Swaps in a minibinder against an oxysterol-binding protein relative

The target was oxysterol-binding protein-related protein 9-like, from Endopterygota.

Target sequence: MPAPRHRHGDLERRISEADAYLQIMIDLVSKMSTRVSELADPHEKSKGQVILDHSNAMLDNIKHSIVLLQIAKVLNAVYFIAYNTTVLTV

Starting binder: MEEEEEEEEEEEEEEEEEEEEDDMDEEDRDLFRKLKRAIKKIMEVLKKIKEEIEEPPSSGGGPNTDDIYYLAIHKIDQPLRPLPRLLALL

Here is the predicted structure of the unmutated complex.
Amino acid sequence: MPAPRHRHGDLERRISEADAYLQIMIDLVSKMSTRVSELADPHEKSKGQVILDHSNAMLDNIKHSIVLLQIAKVLNAVYFIAYNTTVLTV
Amino acid sequence: MEEEEEEEEEEEEEEEEEEEEDDMDEEDRDLFRKLKRAIKKIMEVLKKIKEEIEEPPSSGGGPNTDDIYYLAIHKIDQPLRPLPRLLALL
Repeated sequence: MPAPRHRHGDLERRISEADAYLQIMIDLVSKMSTRVSELADPHEKSKGQVILDHSNAMLDNIKHSIVLLQIAKVLNAVYFIAYNTTVLTV
Repeated sequence: MEEEEEEEEEEEEEEEEEEEEDDMDEEDRDLFRKLKRAIKKIMEVLKKIKEEIEEPPSSGGGPNTDDIYYLAIHKIDQPLRPLPRLLALL
């Protein structure tokens, strides 16, 4: 049971999908930041800034999650190769 | 001082606020809608990744690859926890 999973195909596709939606969110938050910076009313600007702050925090968390998933995928592939090499020589 | 009375007066206007917030045009509303949709899609993909990663600790808590996947699962949960509050702001 300690054999590593080699379901990397599905995982890779889903990680790429999440990254694609992340890029869309980054673009949208960038546009929203521009719009908020153009607001003259301090009250409306403050409301927009709250949304921006939450959006940016979520962006950072999602980016870190995706990076960790990609690292885990690479390490799993390395362990899969090492495991197969050891098992095959037995 | 006067800002709050305008909000109160037009609360009956069916929240159309078309004149109250005319500086928020249709493009701005579309931007927020697209952002909300992108966030929901990212949330859905991350949940699918979480489900596809080694869900069983019953696999015996395997080697380092399993530990890294568990760390990644934890990182996926971090962006999901603030998501309902973010969507409520949008």

Nothing was measured in a laboratory; all structures and effects on binding were computed.

The first mutant combined E27F, V45M and A72G. In the binder, Glu27 had formed a salt bridge with target Arg35, Val45 had lain against target Glu17, Ala18 and Tyr21, and Ala72 had touched target Leu69. The predicted outcome for binding was essentially no change, so the starting design remained the incumbent. The pose shifted, but methionine kept valine's partners and phenylalanine rested on Arg35, while glycine lost contact.

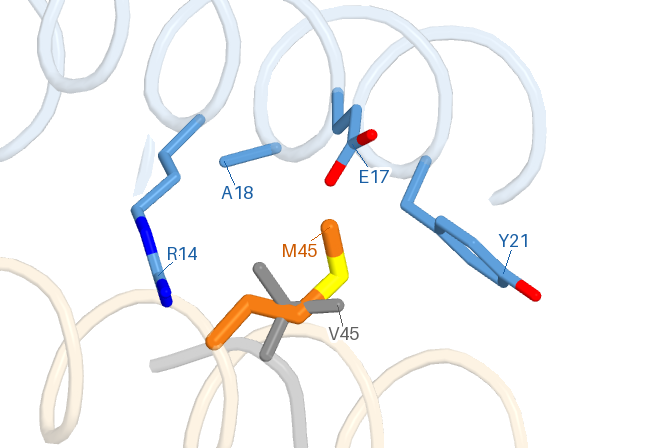
V45M is shown with the old side chain gray, the new one orange, and target Arg14, Glu17, Ala18 and Tyr21 blue. Dashes in these pictures mark polar contacts in a single prediction; a bond that most other predictions lack is treated as absent in the text.

K34I and I53E replaced binder residues that touched target Leu28 and Leu11, respectively. Prediction placed this mutant about level with the incumbent, which stayed. Both new side chains kept the same partners, suggesting that the carbon stem of a charged residue could serve here much as a hydrophobic one did.

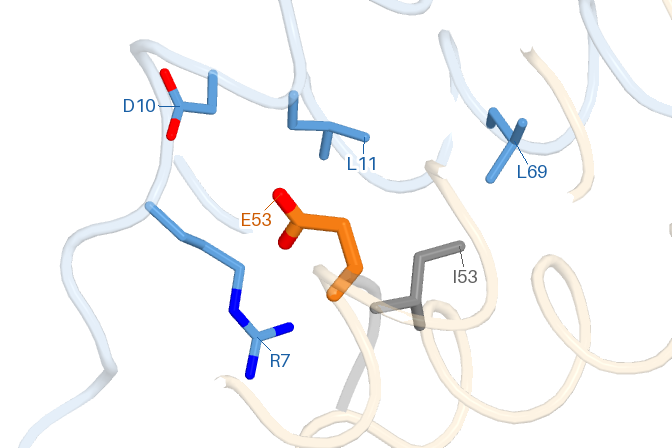
I53E is shown with target Arg7, Asp10, Leu11 and Leu69.

E27D, F32N, E52W and L89F came together. The binder's Glu27 and Glu52 had paired with target Arg35 and Arg14, and its Phe32 and Leu89 had touched target Met32 and His54. The model indicated a weaker interface, and the swaps were dropped. The binder could not be placed reliably, so no contacts were available to explain the decline.

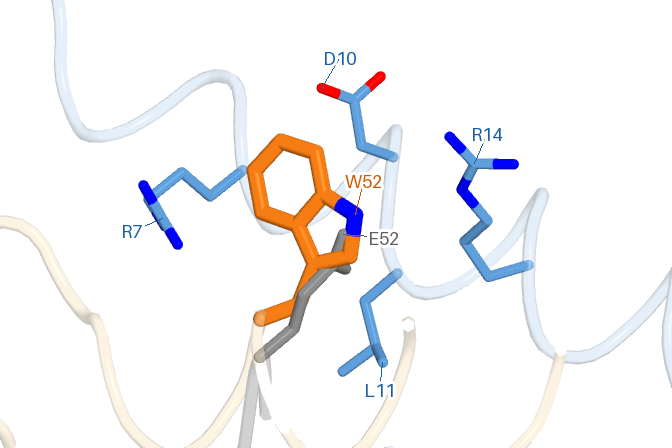
E52W is shown with target Arg7, Asp10, Leu11 and Arg14.

P82D altered a proline in the binder's third helix that had no lasting contact with the target. Versus the incumbent, the mutant was predicted to bind better, and it took over. Asp82 lay against target Met58, and the binder's distant Glu52 gained a hydrogen bond to the backbone of target Leu11. Since proline lacks the amide hydrogen that a helix uses, its removal may have mattered as much as the new contact.

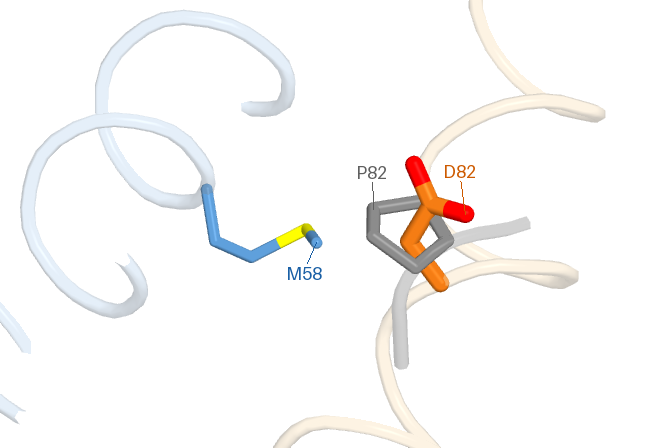
P82D is shown with target Met58.

The next mutant carried E21G, I42L and P57A. Binder Ile42 had sat among target Tyr21, Leu22, Met25 and Ile62; binder Pro57 had grazed target Arg5, and binder Glu21 had no steady partner. The computed result was little change, and the incumbent stood. Leu42 exchanged Leu22 for target Ala18, while the other new residues made no steady contact. The hydrophobic patch apparently accepted either isomer.

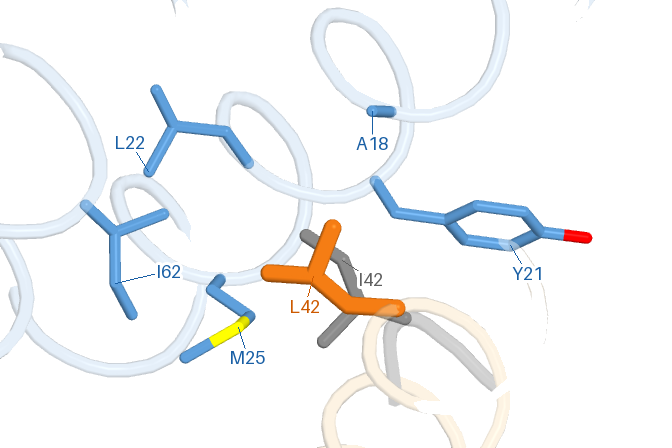
I42L is shown with target Ala18, Tyr21, Leu22, Met25 and Ile62.

E55K and K75H changed a binder loop glutamate that brushed target Arg7 and a helical lysine that touched target Ser65 and Leu68. Prediction placed the pair above the incumbent, and both were kept. His75 retained those neighbors, and Lys55 made a backbone hydrogen bond to Arg7. Binder Ser58 and Ser59 paired backbone to backbone with target His6, which may have outweighed the loss of binder Glu52's salt bridge. Neither swap could be credited alone.

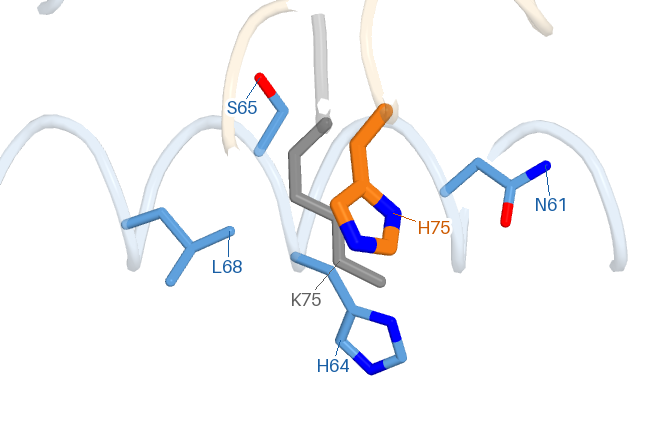
K75H is shown with target Asn61, His64, Ser65 and Leu68.

E52N, L83F and L86V followed. Binder Glu52 had hydrogen-bonded to the backbone of target Gly9 and touched target Leu11, while the two leucines had met target Met58 and Ser55, respectively. In the model the interface weakened, and the mutant was set aside. Phe83 and Val86 both reached Met58, but Asn52 only skimmed the target, and the loop's backbone bonds to target His6 and Ala3 disappeared. A looser hold on the target's N-terminal segment was a plausible cause.

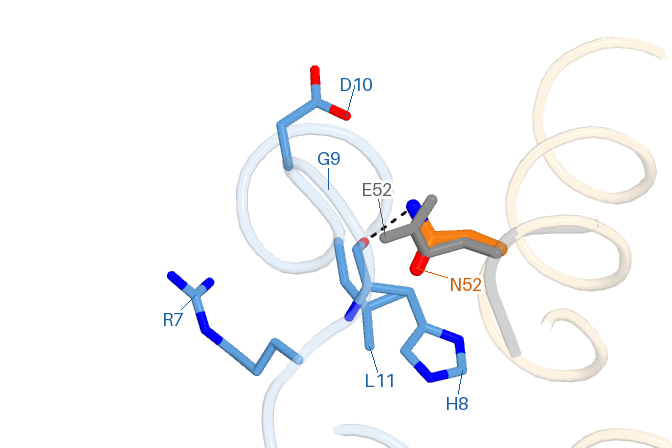
E52N is shown with target Gly9, Asp10 and Leu11.

L31Q and G60L replaced a binder leucine nestled against target Leu28, Lys31 and Met32 and a glycine that grazed target Ala3, Pro4 and Arg5. This mutant was expected to bind worse than the incumbent and was discarded. Gln31 kept only glancing contact, Leu60 had no steady partner, and several loop contacts vanished. A polar amide probably suited the largely hydrophobic patch poorly, although the loop swap could also have been responsible.

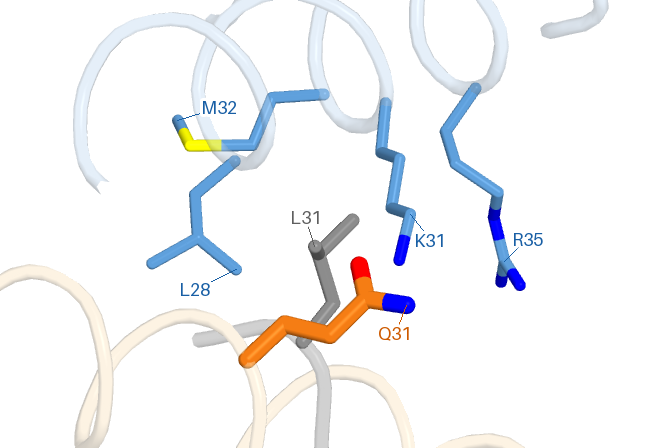
L31Q is shown with target Leu28, Lys31, Met32 and Arg35.

Another mutant joined E17T, P57Y, D66E and L83R. Target Arg5 and Arg7 had rested against binder Pro57 and formed salt bridges with binder Asp66; binder Leu83 had touched target Met58, and binder Glu17 had no steady partner. The predicted outcome was a decline, leaving the incumbent in place. Tyr57 lay against target Arg7 and His8, Arg83 scarcely reached Met58, and Glu66 lost both salt bridges despite keeping its charge. Those bridges may have depended on side-chain length or on the loop's position.

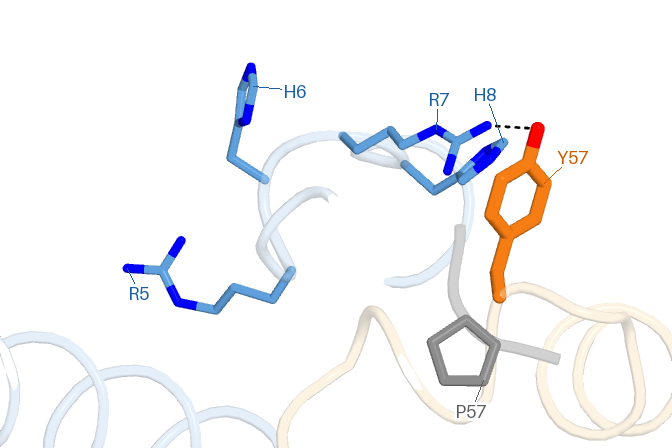
P57Y is shown with target Arg5, His6, Arg7 and His8.

I42L returned with P63G and P79A. Binder Ile42 still occupied its hydrophobic patch, binder Pro63 had engaged target Arg5 and Tyr79, and binder Pro79 had touched target Met58, Asn61 and Ile62. The calculation put the mutant roughly level with the incumbent, and it was not adopted. Leu42 again reached target Ala18, while the smaller residues lost most of their contact. A salt bridge from binder Glu27 to target Arg35 may have compensated in part.

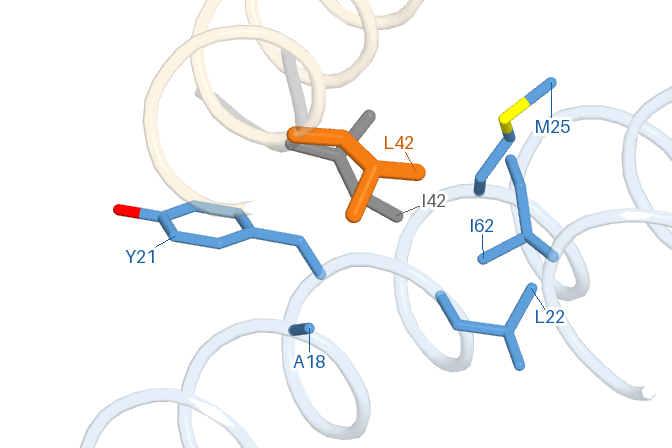
I42L is shown beside target Ala18, Tyr21, Met25 and Ile62.

S58A, G60T and G62S all fell in the binder's loop, where Ser58 and Gly62 had bonded to the backbones of target His6 and Ala3, and the glycine at 60 had made only light contact. The modelled interface was about as strong as before, and the incumbent stayed. Ala58 and Thr60 made backbone hydrogen bonds to target Arg7 and Arg5, respectively, and binder Ser62 touched target Tyr79. The loop seemed to have traded one attachment for a comparable one.

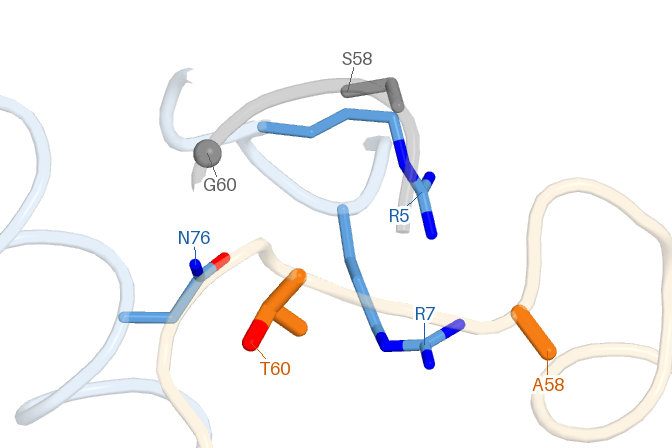
G60T and S58A are shown with target Arg5, Arg7 and Asn76, the old binder overlaid on the new pose.

A38I, I42L, G62S and T65A were then combined. Binder Ala38 had only just reached target Ile24 and Leu28, and binder Thr65 target Leu75 and Asn76; the binder's Ile42 and Gly62 held their earlier contacts. The mutant was predicted to bind better and became the incumbent. Ile38 spread across target Tyr21, Ile24, Met25 and Leu28, beside binder Leu42, and binder Ala65 settled on Asn76, although several loop hydrogen bonds were lost. Fuller hydrophobic packing at 38 was a likely contributor, since I42L and G62S had appeared in neutral mutants, but it was never tested alone.

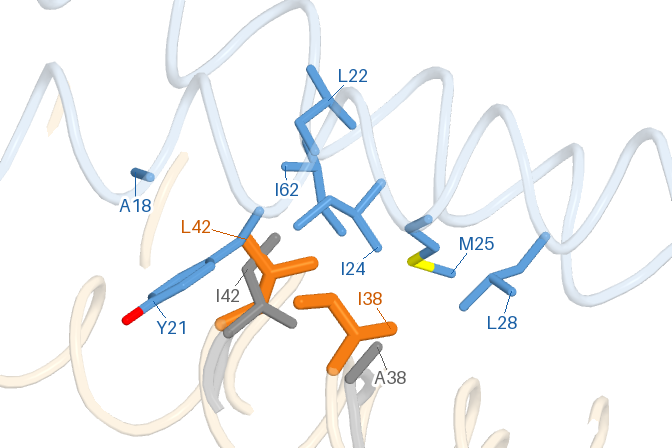
I42L and A38I are shown with target Tyr21, Ile24, Met25, Leu28 and Ile62.

I49Y, S58E and L86V came next. Binder Ile49 had touched target Leu11, Arg14, Ile15 and Leu69, the serine had brushed target Arg5, and the leucine had lain along target His54, Ser55 and Met58. The computed outcome was an improvement, and all three were carried forward. Tyr49 reached further, hydrogen-bonding to target Ser65 and the backbone of target Ile66, whereas binder Glu58 had no steady contact and binder Val86 kept only His54. The ring and its hydroxyl offered a possible explanation.

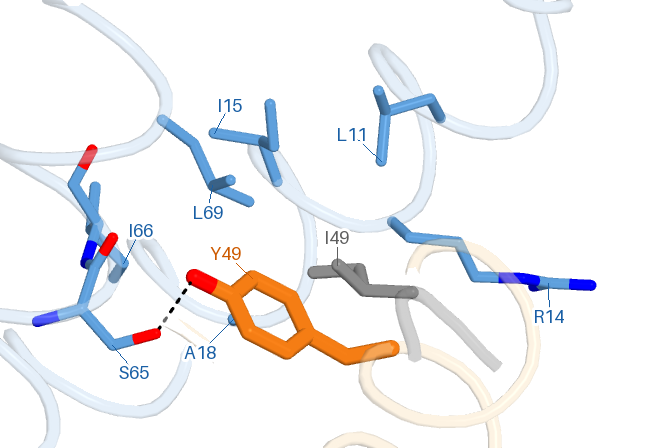
I49Y is shown with target Arg14, Ile15, Ser65, Ile66 and Leu69.

Y49L, P79A and L83G replaced that tyrosine, the binder proline beside target Met58, Asn61 and Ile62, and the binder leucine against Met58. Prediction placed this mutant above the incumbent, which it succeeded. Leu49 touched target Arg14, Ile15 and Leu69 without the hydrogen bonds, so these appeared dispensable. The alanine kept Ile62 and the glycine grazed Met58, while binder Ile39 regained Met58 and binder Leu42 regained target Tyr21 and Met25. Less bulk may have let the helices seat more closely.

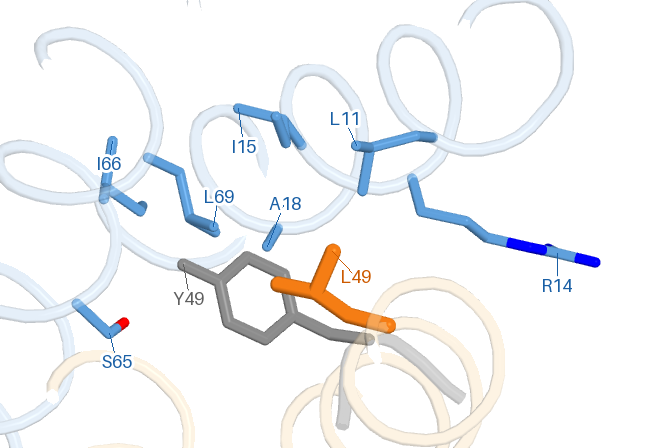
Y49L is shown with target Arg14, Ile15, Ser65 and Leu69.

L46P, E52I, D66T and I76V were tried together. In that order, the old binder residues had touched target Ile62, lain against target Asp10, Leu11 and Arg14, formed a salt bridge with target Arg5, and met target Ser65. The model indicated a weakened interface, and the incumbent was retained. The pose shifted, the salt bridge vanished, and binder Leu31 left target Leu28 and Lys31. Binder Pro46 still touched Ile62 but may have distorted its helix.

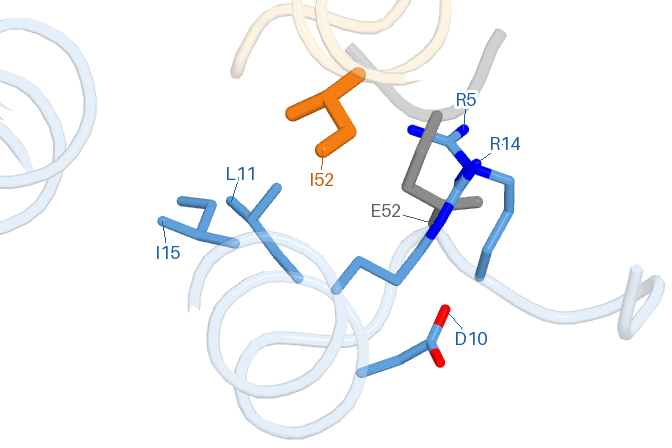
E52I is shown with target Asp10, Leu11 and Arg14.

M24P and G60T changed a binder methionine with no steady contact and the glycine that skimmed target Ala3, Pro4 and Arg5. The mutant was expected to bind about as well as the incumbent and was not kept. The proline just reached target Arg35 and the threonine found no steady partner, suggesting that neither position bore much of the interface.

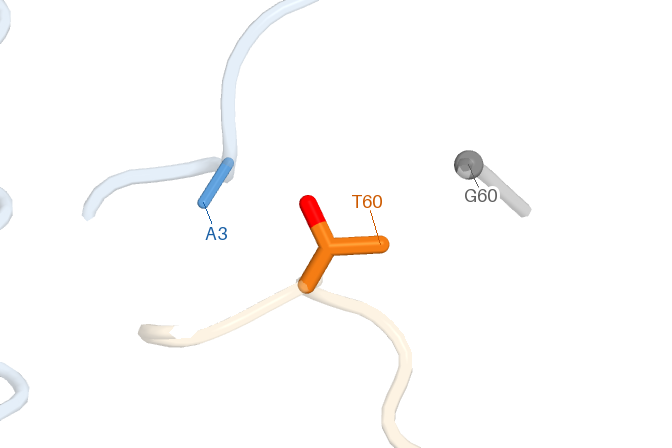
G60T is shown with target Ala3, the old binder overlaid on the new pose.

The best design therefore differed from the start by A38I, I42L, I49L, E55K, S58E, G62S, T65A, K75H, P79A, P82D, L83G and L86V. It was predicted to bind far better than the starting design, with a confidently modelled interface.

Final binder: MEEEEEEEEEEEEEEEEEEEEDDMDEEDRDLFRKLKRIIKKLMEVLKKLKEEIEKPPESGGSPNADDIYYLAIHHIDQALRDGPRVLALL

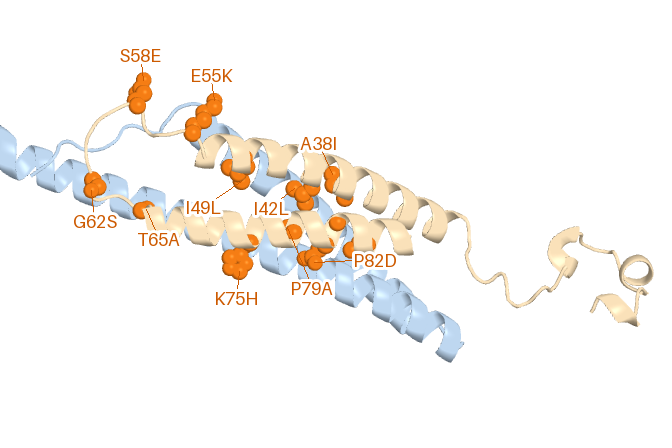
The whole final complex is shown with the target pale blue, the binder pale orange, and side chains that differ from the start as orange spheres.

The predictions favored a hydrophobic stripe on the binder's second helix, formed by Leu31, Leu35, Ile38, Ile39, Leu42, Val45, Leu46 and Leu49. It covered the target from Ile15 through Tyr21 and Met25 to Met32, and reached target Met58, Ile62 and Leu69. On the binder's third helix they favored aspartate over proline at 82, the only swap tested alone. Binder Asp82 and His75 ended up hydrogen-bonded to target Asn61, with small residues nearby at binder positions 79 and 83. At the edges, the preferred design set its Asp25 and Asp28 against target Arg35 and its Asp66 against target Arg5, while its loop backbone paired with the target's N-terminal segment.

The predictions disfavored mutants with polar residues at binder position 31 or 32, proline at 46, phenylalanine or arginine at 83, or replacements for the binder's Glu52 or Asp66. Each of those swaps came with others, so the cautions applied more firmly to the combinations than to any single change.